Interviewer: The target is a peptidylprolyl isomerase from Hexamita inflata: MISLILALQAEVVKTVVTEGNGVDYPKEGQMVTVDYIGILNNEEQIKVDTSEYGTALTIKLGQSWVMPGWDLCIAQMSLGEKAKCVIPNELTLGERFGKFDVIYEFTLTKIE

The starting nanobody, numbered sequentially, is: EVQLVESGGGLVQAGGSLRLSCVASGITLSLYAYAWYRQPPGNERDWVATINSKEAYYADSVKGRFTVSRDNAKNTLYLQMNSLEPEDTATYYCWDFFYRIWGQGTLVTVSS

Designer: All structures and outcomes here come from computational prediction and may not reflect real binding.

Interviewer: How should Y57M rank against the starting design, our first reference?

Designer: Far below it in predicted binding. The binder's Tyr57, in CDR2, rests against the target's Lys60, Gln63 and Trp65. With methionine, no reliable binding pose emerges. A flexible, nonpolar chain may be a poor substitute on this partly polar patch.

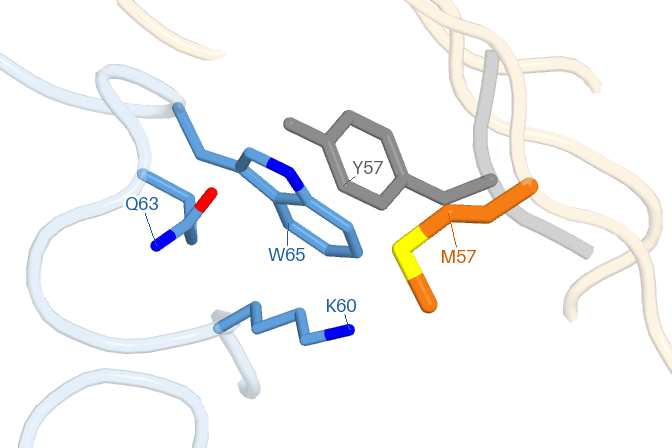
Y57M beside the target's Lys60, Gln63 and Trp65, with the old side chain gray, the new one orange and target residues blue. Throughout, dashed lines are the polar contacts of just the one model drawn; the discussion ignores those that don't recur across predictions.

Interviewer: Does R100V improve binding?

Designer: No, it is predicted to make binding much worse. Arg100, in CDR3, lies against the target's Tyr36 and Trp70 and forms a salt bridge with its Asp49. Valine leaves the placement uncertain, perhaps because it is too short to fill that pocket.

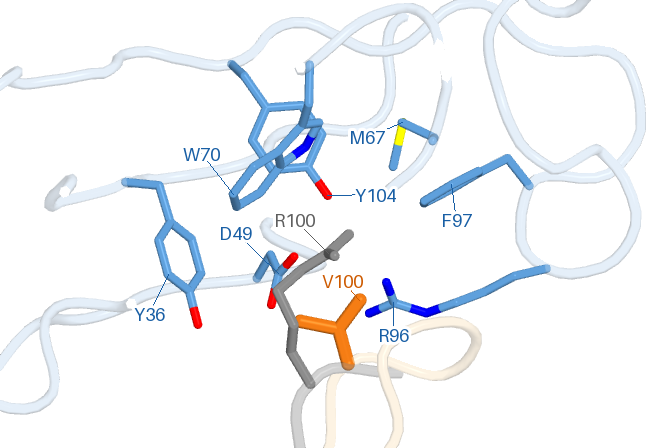
R100V among target residues including Tyr36, Asp49, Trp70 and Arg96.

Interviewer: Sort E55Y with R100W into a bin: stronger binder, weaker binder or no change.

Designer: Much weaker, by prediction. Glu55 in CDR2 only grazes the target's Gln63, while Arg100 occupies the pocket. The variant has no dependable pose. Tryptophan may be too bulky, but I can't separate the two mutations.

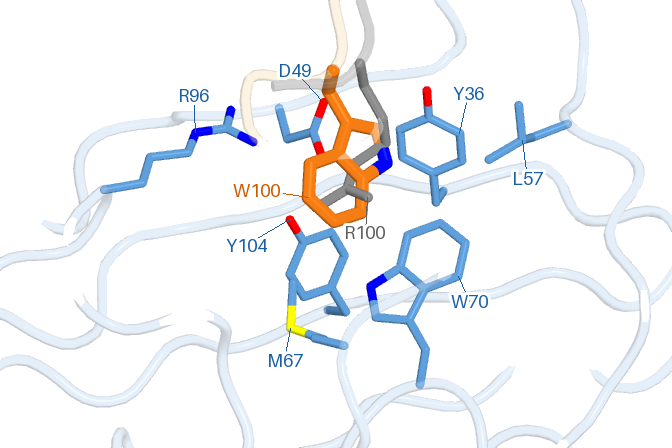
R100W with the target's Tyr36, Asp49, Trp70 and their neighbors.

Interviewer: Would F98L with R100F tighten or loosen the grip?

Designer: Tighten it greatly in the model, so this becomes the reference. Phe100 gives up the salt bridge but still packs against the target's Tyr36, Asp49 and Trp70. It also removes a positive charge from beside the target's Arg96, so a neutral ring plausibly suits this aromatic pocket better. Leu98 keeps the backbone hydrogen bond to that arginine and shifts its packing to the target's Leu93.

The binder's framework residues Tyr37, Arg45 and Trp47 also gain contacts, with the target's Leu57, Thr55 and Thr58 respectively. The credit belongs to the mutations as a pair.

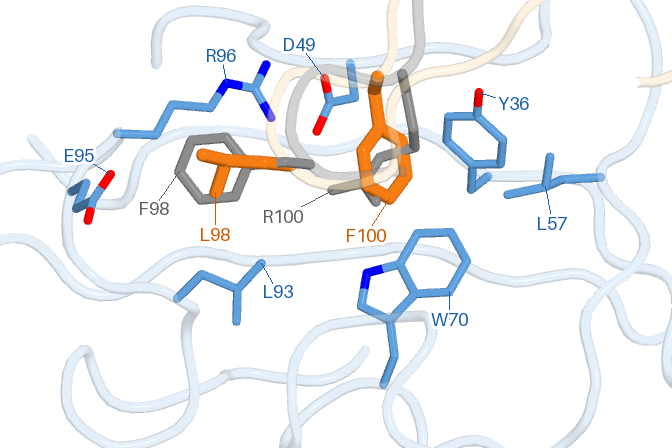
R100F and F98L near the target's Tyr36, Asp49, Trp70, Leu93 and Arg96.

Interviewer: Does binding survive T50F, L98P and F100D intact?

Designer: No, it is expected to weaken sharply, with no convincing pose. The binder's Thr50 touches the target's Trp65, where a ring could crowd it. Proline could distort the backbone that bonds to the target's Arg96, and Asp100 would put a negative charge by its Asp49.

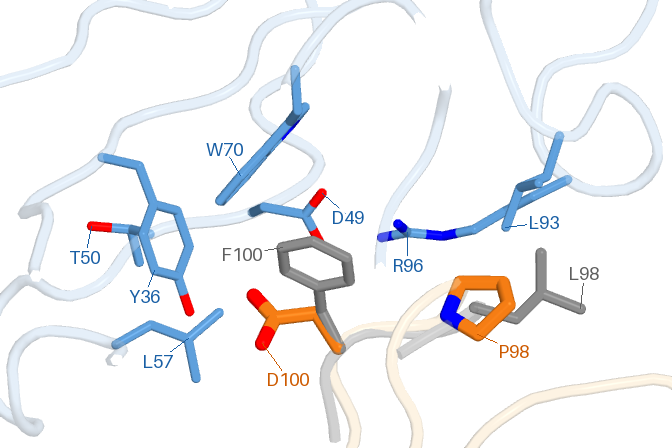
F100D and L98P laid onto the reference pose, near the target's Tyr36, Asp49, Trp70, Leu93 and Arg96.

Interviewer: Tell me plainly whether Y57R with F97L helps or harms.

Designer: It harms predicted binding badly, and the pose becomes uncertain. The binder's Phe97, in CDR3, covers the target's hydrophobic Leu57, Ile59, Trp65 and Val66. Leucine may cover less of that surface, while Arg57 could be repelled by the target's Lys60.

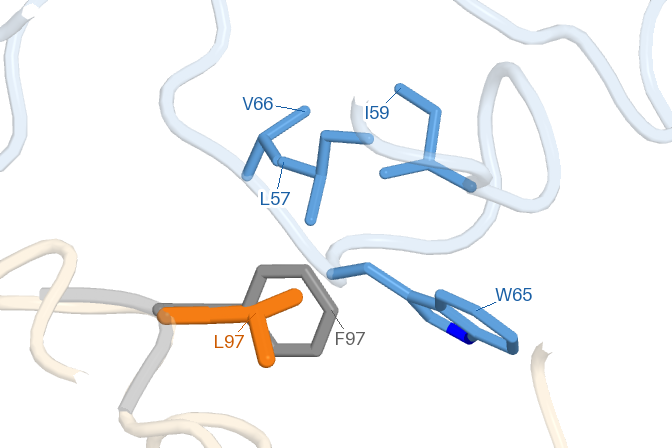
F97L laid onto the reference pose, with the target's Leu57, Ile59, Trp65 and Val66.

Interviewer: Where should Y57Q with Y99M rank?

Designer: Level with the reference in the predictions, so it isn't kept. Gln57 trades tyrosine's packing for a hydrogen bond to the target's Lys60, and Met99 leans on the target's Arg96 as tyrosine did. The binder's Ala33, Trp47 and Asn52 each lose a contact, which the new bond may offset.

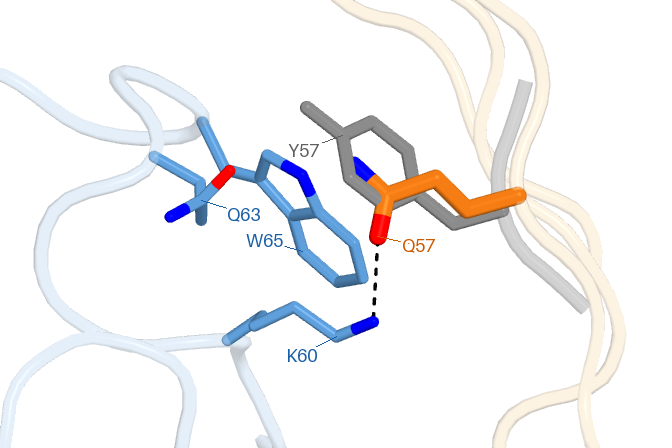
Y57Q with the target's Lys60, Gln63 and Trp65.

Interviewer: Does Y57D improve binding?

Designer: No, it is computed to be roughly neutral, and the reference stays. Aspartate forms a salt bridge with the target's Lys60 but gives up the ring's packing. The binder's Tyr37, Trp47 and Asn52 also lose a contact apiece. Charge pairing seems to compensate for these losses and no more.

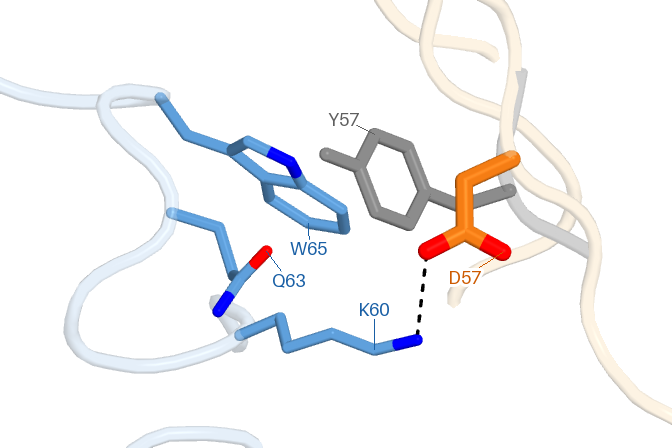
Y57D beside the target's Lys60, Gln63 and Trp65.

Interviewer: Which bin for Y57N with F100Y?

Designer: A much weaker predicted binder. Asn57 hydrogen-bonds to the target's Lys60 and still touches its Trp65. Tyr100 picks up the target's Val66 but loses its Tyr36, and the binder's Arg45 and Asn52 lose contacts. Since glutamine and aspartate were tolerated at binder position 57, I suspect the added hydroxyl in the pocket, though it isn't tested alone.

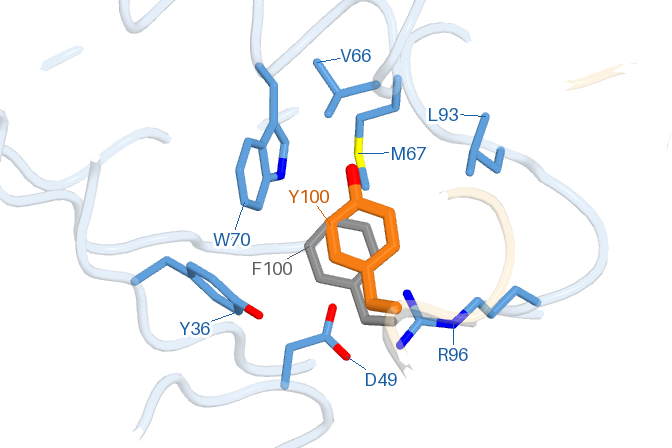
F100Y among the target's Tyr36, Asp49, Val66, Trp70 and nearby residues.

Interviewer: Would A56L, Y57D and F97Y together tighten or loosen the grip?

Designer: Tighten it, the model says, and this is the new reference. Tyr97 keeps a ring on the target's Leu57, Ile59 and Trp65 and adds a hydrogen bond to the backbone of its Thr58. Asp57 pairs with the target's Lys60 and touches its Trp65. Binder position 56 makes no lasting contact as either alanine or leucine.

Elsewhere, the binder's Glu55 also pairs with Lys60, and its Glu44 and Arg45 engage the target's Gly54, while its Tyr37 and Asn52 each lose a contact. Y57D alone was neutral, so the tyrosine's new bond is an appealing explanation, but it isn't isolated.

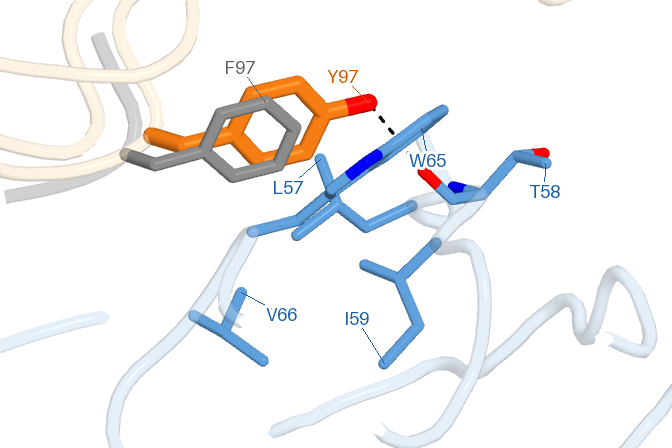
F97Y with the target's Leu57, Thr58, Ile59, Trp65 and Val66.

Interviewer: Does binding survive L29I intact?

Designer: Yes, it is expected to stay about the same, and the reference is unchanged. Neither side chain at this CDR1 position keeps in contact with the target, so the conservative swap probably has little to affect.

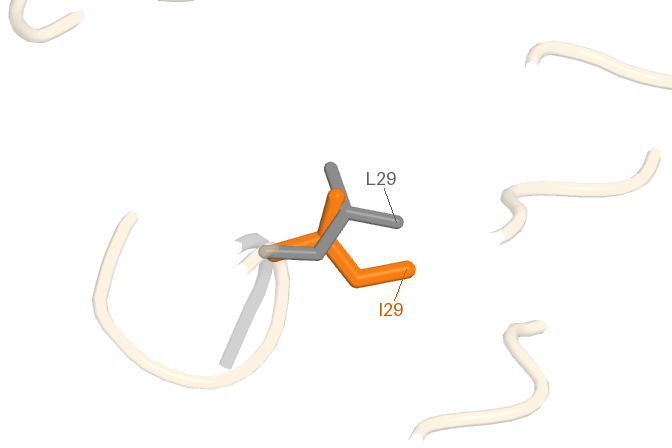
L29I, with no target residue near enough to draw.

Interviewer: Do N52F, K54G and F100G help or harm?

Designer: They harm modelled binding severely. In CDR2, Asn52 only brushed the target's Gln63 and Trp65, whereas Phe52 packs against its Ser64 and Trp65. Binder position 54 has no stable contact either way, and the salt bridge from the binder's Glu55 disappears. Gly100 gives up all the ring's pocket contacts, and that empty space is the likeliest cause.

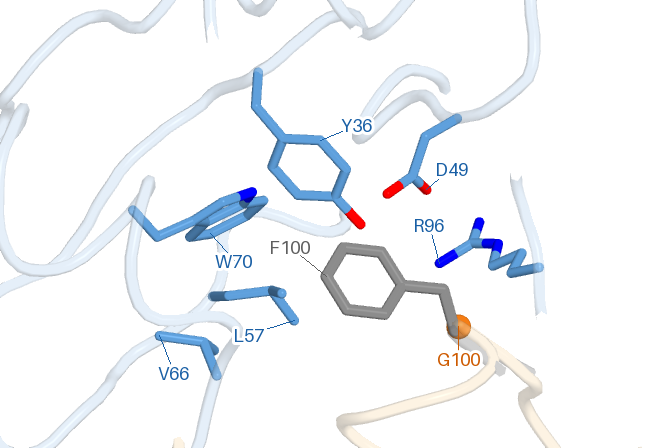
F100G with the target's Tyr36, Asp49, Leu57, Val66, Trp70 and Arg96.

Interviewer: How should A33Q, D57L and Y97D rank?

Designer: Far below the reference, with no trustworthy predicted pose. Ala33 in CDR1 sits against the target's Trp65, where glutamine may not fit. Leucine at binder position 57 can't pair with the target's Lys60, and Asp97 would bring a charge onto a hydrophobic surface. Any of these could contribute.

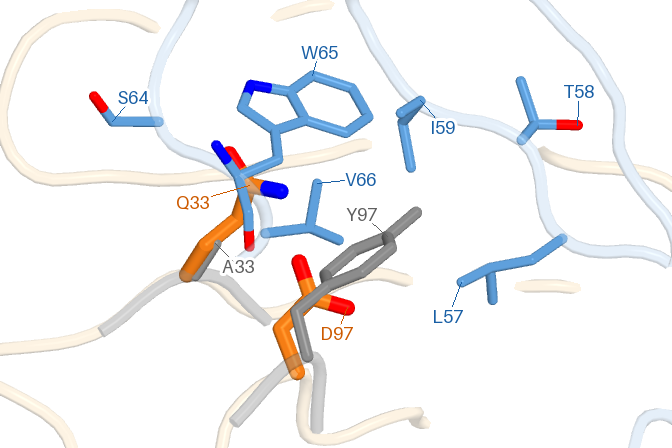
Y97D and A33Q laid onto the reference pose, near the target's Leu57, Thr58, Ile59 and Trp65.

Interviewer: Do E55S, Y97D and F100L improve binding?

Designer: No, predicted binding is far worse, and the model can't settle on a pose. Serine removes one of the binder's charge partners for the target's Lys60. Probably more important, both rings at binder positions 97 and 100 go at once, and they supplied much of the hydrophobic packing.

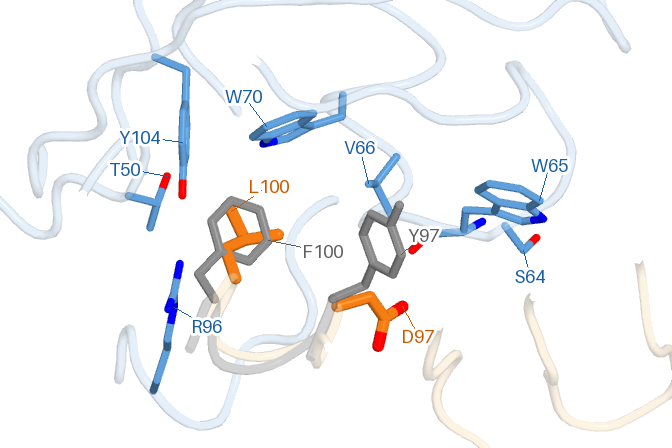
F100L and Y97D with target residues including Trp65, Val66, Trp70 and Arg96.

Interviewer: And the bin for Y97K, L98N and Y99Q?

Designer: Much weaker in the prediction, with an unresolved pose. The binder's Tyr99 hardly reaches the target, but its Tyr97 and Leu98 cover nonpolar side chains, including the target's Ile59 and Leu93. Lysine and asparagine would likely be costly to bury there.

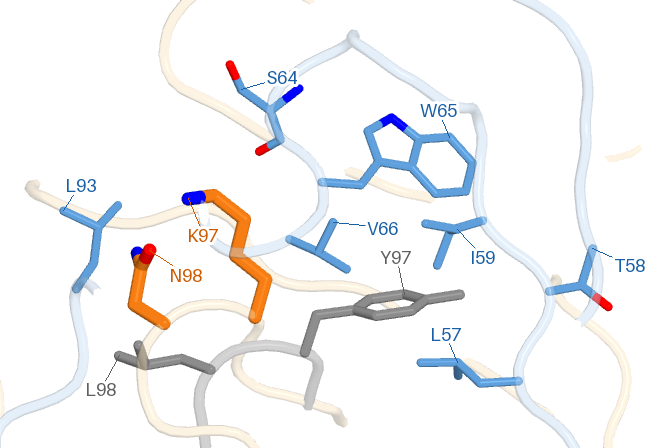
Y97K and L98N with the target's Leu57, Ile59, Trp65, Leu93 and their neighbors.

Interviewer: Would N52F alone tighten or loosen the grip?

Designer: It is predicted to tighten it, and becomes the reference. A glancing asparagine contact turns into a ring packed against the target's Ser64 and Trp65. That apparently outweighs losing the salt bridge between the binder's Glu55 and the target's Lys60. It also suggests that the earlier triple variant suffered from one or both of its glycines.

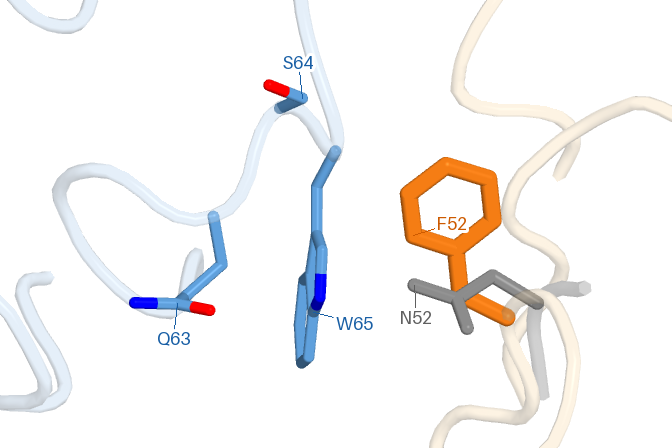
N52F beside the target's Gln63, Ser64 and Trp65.

Interviewer: Does binding survive L98Y with F100Y intact?

Designer: No, it weakens greatly in the model. Tyr98 actually gains a hydrogen bond to the backbone of the target's Leu93 and packing against its Arg96. Tyr100, however, loses the target's Leu57 and Val66. Both variants carrying F100Y fare poorly, suggesting that the pocket accommodates the hydroxyl badly, though each includes another mutation.

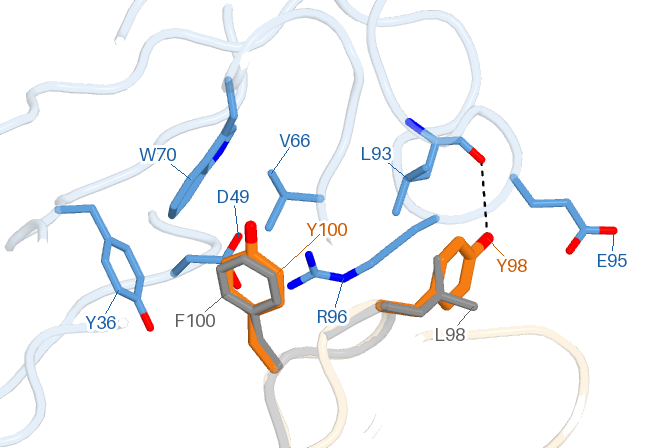
F100Y and L98Y near the target's Tyr36, Asp49, Trp70, Leu93 and Arg96.

Interviewer: Plainly, do D57Q, W95F and Y99A help or harm?

Designer: They harm predicted binding greatly. Gln57 still touches the target's Trp65 but loses the salt bridge. Phe95 meets the target's Leu57 as tryptophan did, and binder position 99 remains marginal. The whole pose shifts: the binder's Trp47 leaves Trp65, its Leu98 loses the bond to the target's Arg96, and its Phe100 now touches that arginine. The contacts don't reveal which mutation drives the shift.

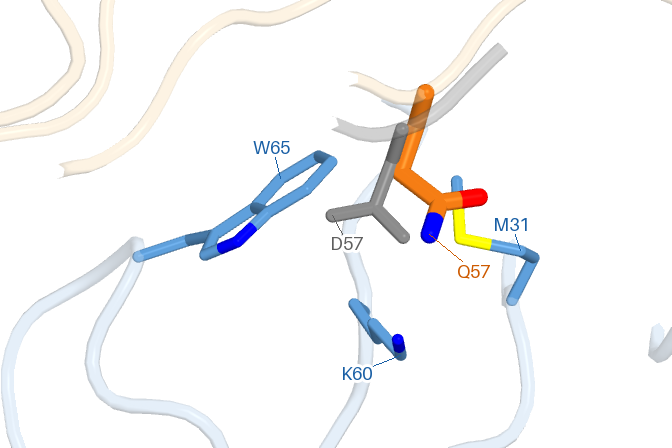
D57Q with the target's Met31, Lys60 and Trp65.

Interviewer: Where should Y97Q, Y99D and F100D rank?

Designer: Far below the reference, with no credible modelled pose. Binder position 99 had little contact to lose, but both anchoring rings give way to smaller polar side chains. The added negative charge may also be repelled by the target's Asp49.

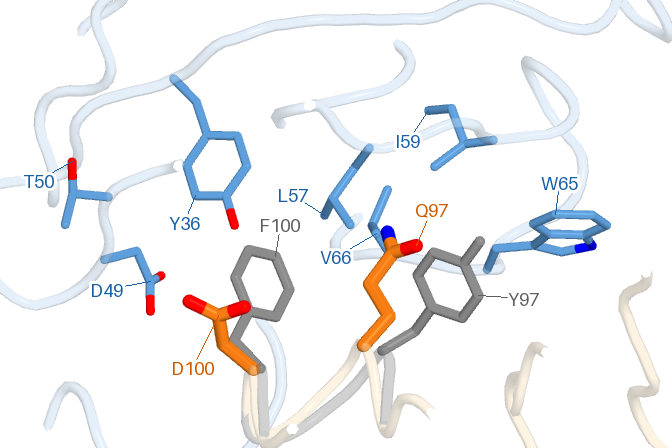
F100D and Y97Q laid onto the reference pose, near the target's Tyr36, Asp49, Leu57, Ile59 and Trp65.

Interviewer: Which design is best overall?

Designer: The one carrying N52F, A56L, Y57D, F97Y, F98L and R100F. It has a confident modelled interface and is predicted to bind far better than the start: EVQLVESGGGLVQAGGSLRLSCVASGITLSLYAYAWYRQPPGNERDWVATIFSKELDYADSVKGRFTVSRDNAKNTLYLQMNSLEPEDTATYYCWDYLYFIWGQGTLVTVSS

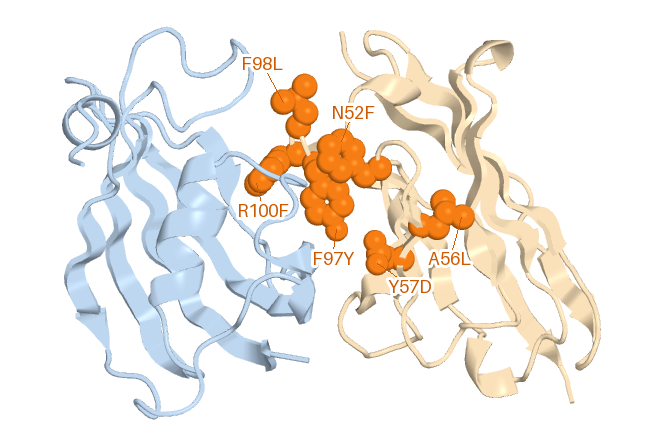
The final complex, with the target pale blue, the binder pale orange and side chains that differ from the start as orange spheres.

Interviewer: What does this target want from a binder?

Designer: The predictions favor two aromatic anchors in CDR3. Phenylalanine at binder position 100 fills the pocket formed by the target's Tyr36, Asp49, Leu57, Val66 and Trp70. Tyrosine at 97 covers the hydrophobic patch around the target's Ile59 and bonds to its Thr58 backbone. Between them, the binder's Leu98 meets the target's Leu93 and makes a backbone hydrogen bond to its Arg96.

They also favor surrounding the target's Trp65 with the binder's Ala33, Trp47, Thr50 and Phe52, the last being the only gain traced to a single mutation. At binder position 57, aspartate complements the target's Lys60, although tyrosine serves about as well. Framework residues 37, 44, 45 and 47 extend the interface along the target's stretch from Gly54 to Thr58.

The predictions disfavor small or acidic residues at binder position 100, nonaromatic ones at 97, and methionine, leucine or arginine at 57. Even tyrosine and tryptophan at 100 appear only in much poorer variants. Most of this evidence comes from combined mutations, so the individual preferences remain inferences.